# Minibinder against the phosphatase PhoE

The binder covered a patch of helices and loops on PhoE, a broad specificity phosphatase from Bacillaceae, where charged side chains lay among aromatic and aliphatic ones. All structures and binding effects described here were computed, and none was tested experimentally.

Target sequence: MGKLLLIKHSNPILDSEKPSNQWVLSEEGKQRALLLANQLENYQFSQIFSSVEPKARETADIVANNLGKKVLEKENLHEHRRESNRIIYPRDEFENIMKKFFHYPDQLIFGEETARQAKGRFEKAVLEITNNIQHDEDLVIITHGTVITLFVSNYNFIDCFQFWNSLGMPSVVELKLDDFQLNQVIYL

Starting binder, 86 residues: SSFFDGMSENQALSYAVDILKEALKEGEDAELSDESRQKIIEALRHVGTERAMALVEELENGEVNNAKEIKELIEKLDKILLENMQ

The predicted pose of the binder on its target:
């Protein structure tokens, strides 16, 4: 029975002049994407699905080139939509915002999506992929921390804020492909 | 060490920030004990990134000795943590 690997992209360059969905990988991020490629050598897959955001696509490209795989972009694998939110909050304030975001899934806490909207959008995109593949191979999707957390929370009992906060760049969230039960998280 | 086994980068960084904030409770007289300094170094070595290792070097060279420098290190670690949340 195959695994579903939901992968948080590698480290971007923070650029206060651009929305976060336009950020690209840093040199450190590119090196850490190579570590991700090594971690994925033990899984069995032919292609990598990627969010359209540059930091996710670049992570996927580095992994795919290292492993001789193909990259397919899939719409709606992007992060919680927060493009209008150009403010870089202090860490403590951003953590409090995210705690509220996960705690009140039907309220528009910040950005352009509620947690429930982002969860549903991402889940639909993931299920479109899983419904069109054989479940005896592994499925690799390179995406983002908030939507991964929301997806995992729909099938597993987790503390969303703590799970989200623990995800580094990159991280591999390994689920069973047939029921999405959480096996492990691999931090890189 | 085994204490950090299984910790993510963010968990280790938060541990370091917590130690620094505890030291800062002494106000203008805040200083970093040798024990606290070593715990922070170990957390940052576990993180292992270039930026974390640069901070290890600063701490090993005896930097971060007063309230101002403790606050500055907290700000640097908070920046990394915030980046990892994006």
């Amino acid at each position: 029975m195959g695994k579903l690997l939901l992968i948080k992209h590698s480290n971007p360059i923070l650029d206060s002049e651009k929305p976060s969905n336009q950020w690209v990988l840093s040199e450190e991020g590119k090196q850490r994407a190579l570590l991700l490629a090594n971690q994925l050598e033990n899984y069995q897959f032919s292609q990598i699905f990627s969010s359209v955001e540059p930091k996710a696509r670049e992570t996927a490209d580095i992994v795919a080139n290292n492993l001789g795989k193909k990259v397919l972009e899939k719409e709606n694998l992007h992060e919680h939509r927060r493009e209008s939110n150009r403010i870089i909050y202090p860490r403590d304030e951003f953590e409090n915002i995210m705690k509220k975001f996960f705690h009140y899934p039907d309220q528009l806490i910040f950005g352009e999506e509620t947690a429930r909207q982002a969860k549903g959008r991402f889940e639909k995109a993931v299920l479109e992929i899983t419904n069109n593949i054989q479940h005896d191979e592994d499925l690799v999707i390179i995406t983002h921390g908030t939507v991964i957390t929301l997806f995992v929370s729909n099938y597993n009992f987790i503390d969303c804020f703590q799970f989200w906060n623990s995800l580094g760049m990159p991280s591999v969230v390994e689920l069973k492909l047939d029921d999405f039960q959480l096996n492990q998280v691999i931090y890189l | 060490s085994s204490f950090f086994d299984g910790m993510s980068e963010n968990q280790a960084l938060s541990y370091a920030v917590d130690i620094l904030k505890e030291a800062l409770k002494e106000g203008e007289d805040a200083e970093l004990s040798d024990e606290s300094r070593q715990k922070i170094i170990e957390a940052l070595r576990h993180v292992g990134t270039e930026r974390a290792m640069a901070l290890v070097e600063e701490l090993e060279n005896g930097e971060v000795n007063n309230a101002k420098e403790i606050k500055e290190l907290i700000e640097k670690l908070d920046k990394i943590l915030l980046e990892n949340m994006q």

The binder met the target through helix 1, helix 4 and their adjoining loop residues. Each step mutated the parent sequence, meaning the best design up to that point, and was compared with it.

1. For S8W, the predicted outcome was a loss of affinity. Binder S8, just before helix 1, had hydrogen-bonded to the backbone of target S166 and rested against target Y187. The variant could not be placed reliably, but tryptophan may have been too bulky to replace that small hydroxyl side chain.

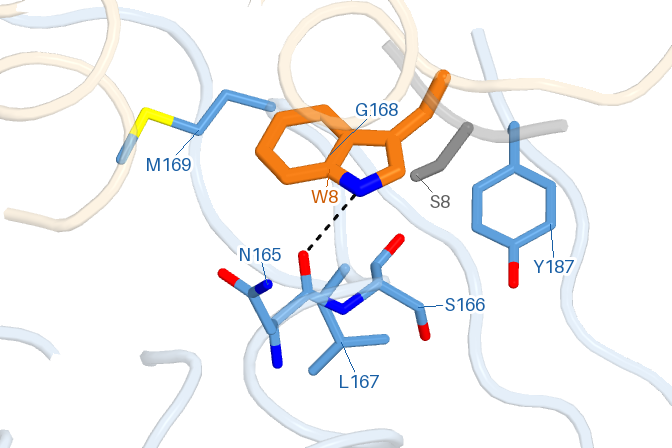
S8W near target S166 and Y187, with the old side chain gray, the new one orange and target residues blue. Only one of the repeated predictions is pictured each time, with dashes for its possible hydrogen bonds; some don't hold up in repeat predictions, and the text doesn't count them.

2. In the modeled complex, D78E bound less favorably than the parent sequence. Binder D78, on helix 4, had formed a salt bridge with target R91. Glutamate kept the charge, so its extra length was the likely problem, although no dependable structure showed this.

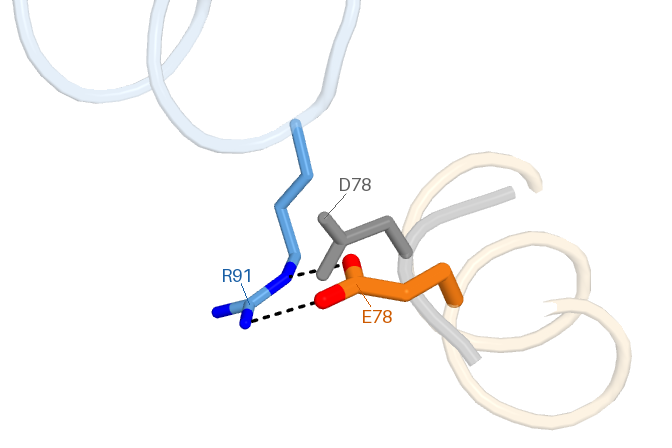
D78E beside target R91.

3. With Q86E, the binder was predicted to hold the target more loosely. Its terminal residue kept the contact with target W23 and the backbone hydrogen bond to target K55, and added a salt bridge with target R82. These contacts did not explain the loss.

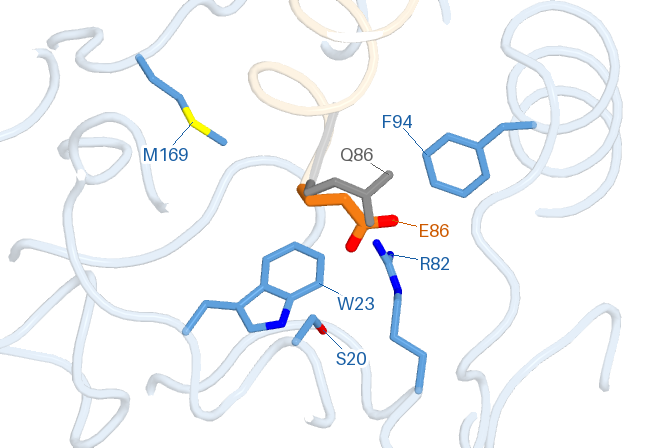
Q86E among target S20, W23 and R82.

4. Bearing S8R, the binder was expected to bind less strongly, and its placement was uncertain. Like tryptophan, arginine was much larger than serine and probably could not reproduce its close fit against target S166.

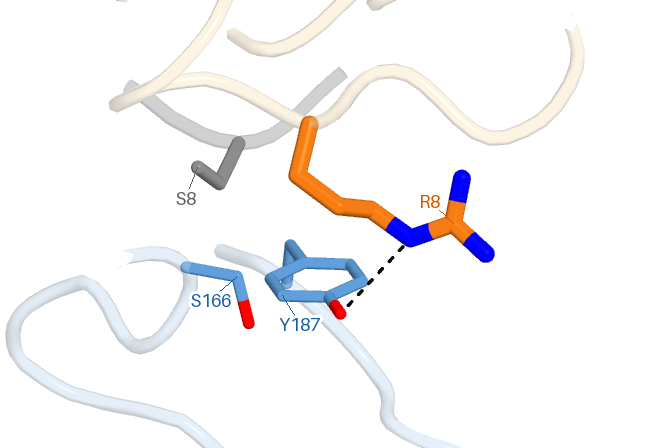
S8R beside target S166 and Y187.

5. The binder carrying S8D/E83A fell far short of the parent sequence in predicted binding. The mutations replaced the serine bonded to target S166 and a helix 4 glutamate that touched target L14. No trustworthy arrangement emerged, and this step could not separate their effects.

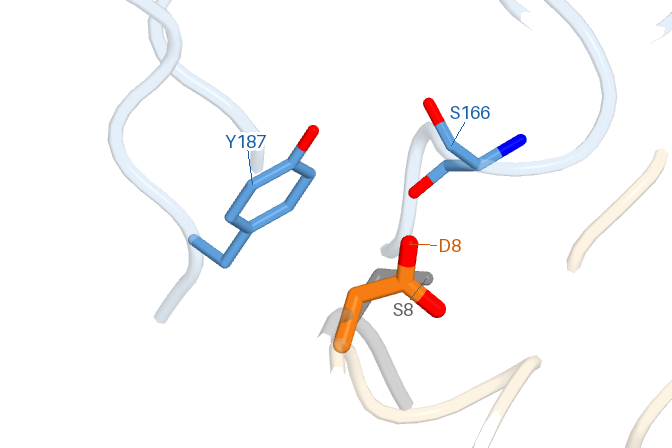
S8D with target S166 and Y187.

6. M85R was computed to be strongly unfavorable. Binder M85, at the end of helix 4, had nestled among target R91, F94, E95 and W164. The model gave no clear binding mode; exchanging a nonpolar side chain for a positive one near target R91 may have been costly in this background.

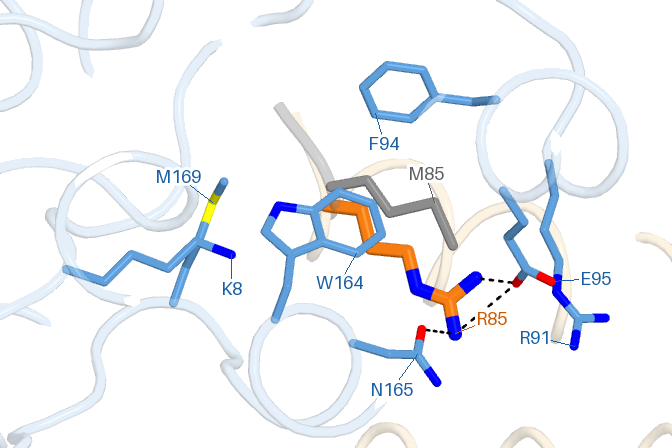
M85R among target R91, F94, E95 and W164.

7. For L81Q/Q86W, the prediction was essentially unchanged affinity, and the pair was not kept. Binder Q81, on helix 4, stayed against target R91 and added a hydrogen bond to it. Binder W86 spread over target S20, W23, R82 and F94, but its backbone bond to target K55 disappeared, as did the bond from binder N10 to target N165. Gains and losses may have canceled.

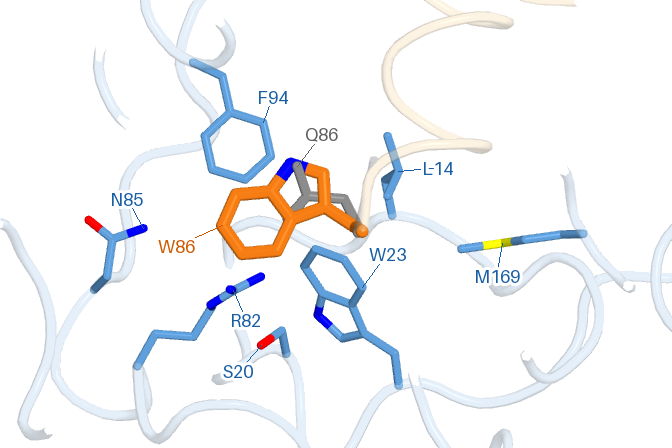
Q86W among target S20, W23, R82 and F94.

8. In the modeled complex, N10L bound less favorably than the parent sequence. Binder N10, on helix 1, had hydrogen-bonded to the backbone of target N165. Leucine's side chain could not make that bond, a plausible cause, although the variant's position remained unresolved.

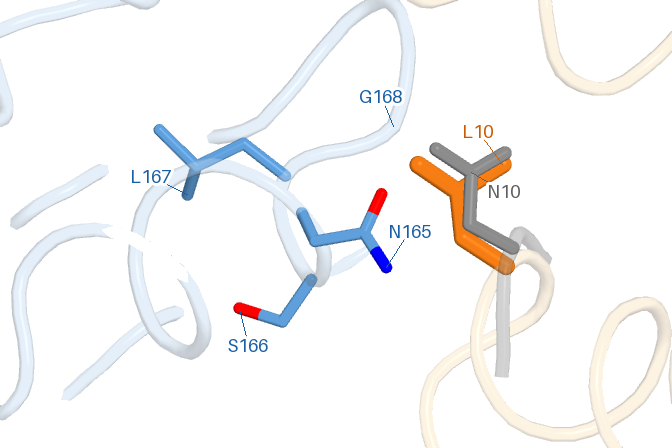
N10L near target N165, S166 and L167.

9. With N10W, predicted binding was looser, and the complex was poorly defined. Both replacements of binder N10 suggested that a compact polar group suited this stretch of target backbone better than a hydrophobic one.

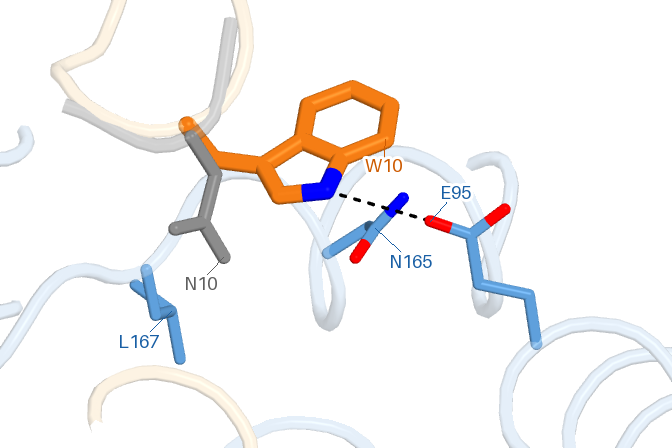
N10W near target E95, N165 and L167.

10. Bearing S14K, the binder was expected to bind about as strongly, so the parent sequence stayed. Binder S14, on helix 1, had only grazed target R91. Lysine formed a salt bridge with target E95 and a hydrogen bond to target N165, while binder N10 gained a bond to the backbone of target L167. Repulsion between the lysine and target R91 may have offset these additions.

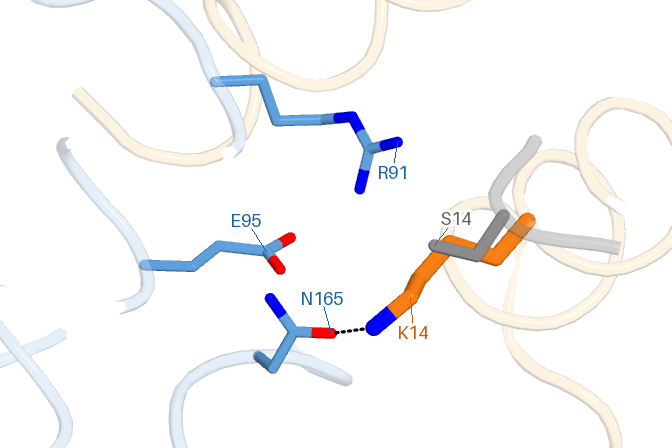
S14K among target R91, E95 and N165.

11. The binder carrying L82Y/M85R outperformed the parent sequence in predicted binding and replaced it. On helix 4, binder L82 had touched only target F94. Tyrosine kept that contact, reached target I88 and Y89, and hydrogen-bonded to target N85 and the backbone of target I87. Binder R85 lay against target F94 and W164, formed a salt bridge with target E95, and hydrogen-bonded to target N165 and, through its own backbone, target R82. Binder S14, V17 and D18 gained contacts with target R91, while binder S8 and N10 lost their hydrogen bonds. Since M85R alone had fared badly, tyrosine probably either accommodated the arginine or outweighed its cost; L82Y was never tried alone.

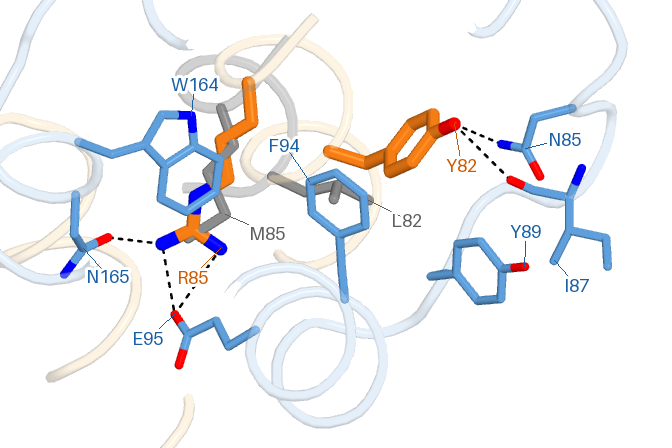
L82Y/M85R with target N85, I87, Y89, F94, E95, W164 and N165.

12. E9R was computed to be strongly unfavorable. Binder E9, early in helix 1, had formed a salt bridge with target R32. Reversing the charge presumably turned attraction into repulsion, though the variant yielded no reliable structure.

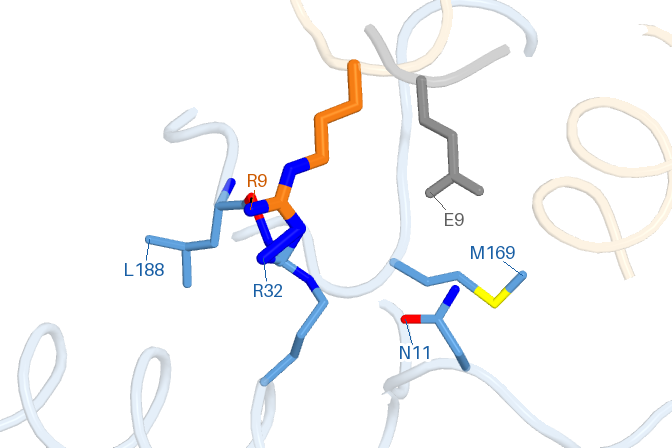
E9R near target N11 and R32.

13. For V17E, the predicted outcome was a gain of affinity, and the mutation was carried forward. Binder V17, on helix 1, had leaned against target R91. Glutamate preserved that contact and added a salt bridge, probably the source of the gain. Binder N10 also recovered its hydrogen bond to the backbone of target N165.

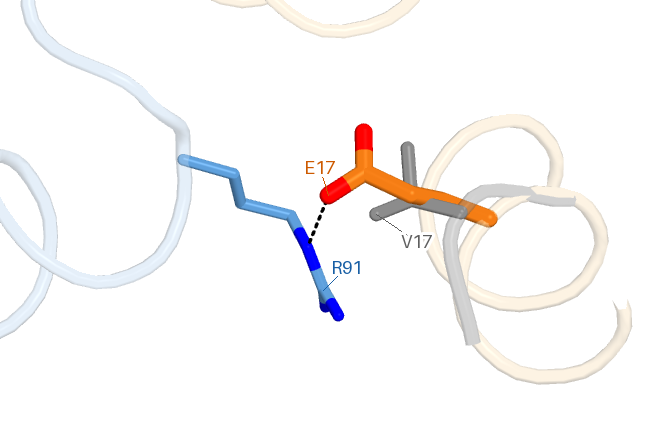
V17E beside target R91.

14. In the modeled complex, S14A/Q86M bound less favorably than the parent sequence. Alanine touched target R91 as serine had. Methionine added packing against target R82 and F94 but gave up the hydrogen bond that binder Q86 by then made to target R82. Binder Y82 also lost contact with target Y89.

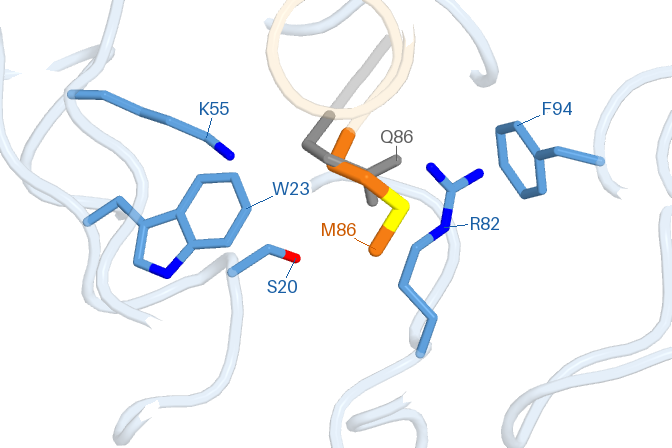
Q86M among target S20, W23, K55, R82 and F94.

15. With Q86M alone, predicted binding was also looser, so the loss did not require S14A. Methionine again traded the hydrogen bond to target R82 for packing, and binder Y82 lost contact with target F94 while gaining one with target L14. The added nonpolar contacts apparently did not repay these losses.

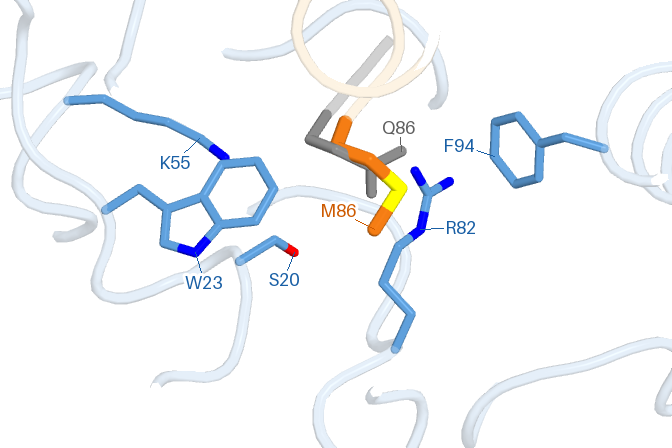
Q86M with target W23, K55, R82 and F94.

16. Bearing E83A, the binder was expected to bind more strongly, and the mutation was kept. Binder E83 had touched target L14 and hydrogen-bonded to its backbone; alanine retained only the packing. The contacts did not explain the gain, but alanine may have stabilized helix 4 or avoided placing a charge beside leucine. The result pointed toward S8D as the liability in step 5, although the parent sequences differed.

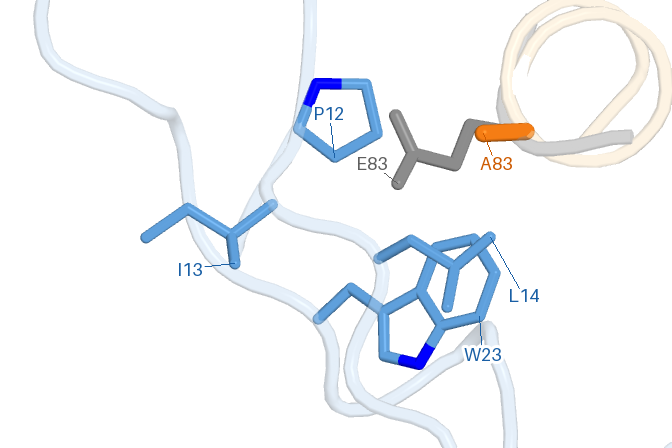
E83A near target P12, I13, L14 and W23.

The best design overall carried V17E/L82Y/E83A/M85R. Its predicted binding was far better than that of the starting binder, and its interface was modeled with confidence.

Final sequence: SSFFDGMSENQALSYAEDILKEALKEGEDAELSDESRQKIIEALRHVGTERAMALVEELENGEVNNAKEIKELIEKLDKILYANRQ

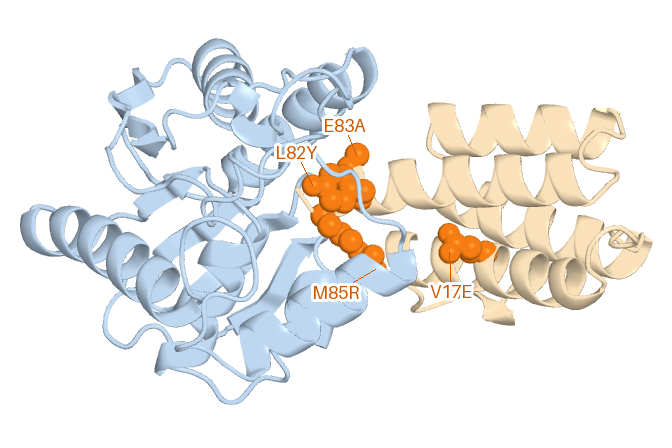
The final complex, with the target pale blue, the binder pale orange and the V17E/L82Y/E83A/M85R side chains as orange spheres.

The predictions favored a binder that surrounded target R91 with acidic side chains. Binder E17 and D18 formed salt bridges with it, binder D78 bonded to its backbone, and binder L81 lay alongside, while binder K21 paired with neighboring target D92. On helix 4, they favored tyrosine at 82 together with arginine at 85, combining packing around target F94 with polar bonds, and a small alanine at 83 against target L14. At binder position 86, neutral, hydrogen-bonding glutamine was preferred to glutamate or methionine. The changes to avoid on the binder, in the backgrounds tried, were bulky or charged replacements for S8, a positive charge at 9, hydrophobic replacements for N10, a longer acid at 78, and arginine at 85 without the accompanying tyrosine.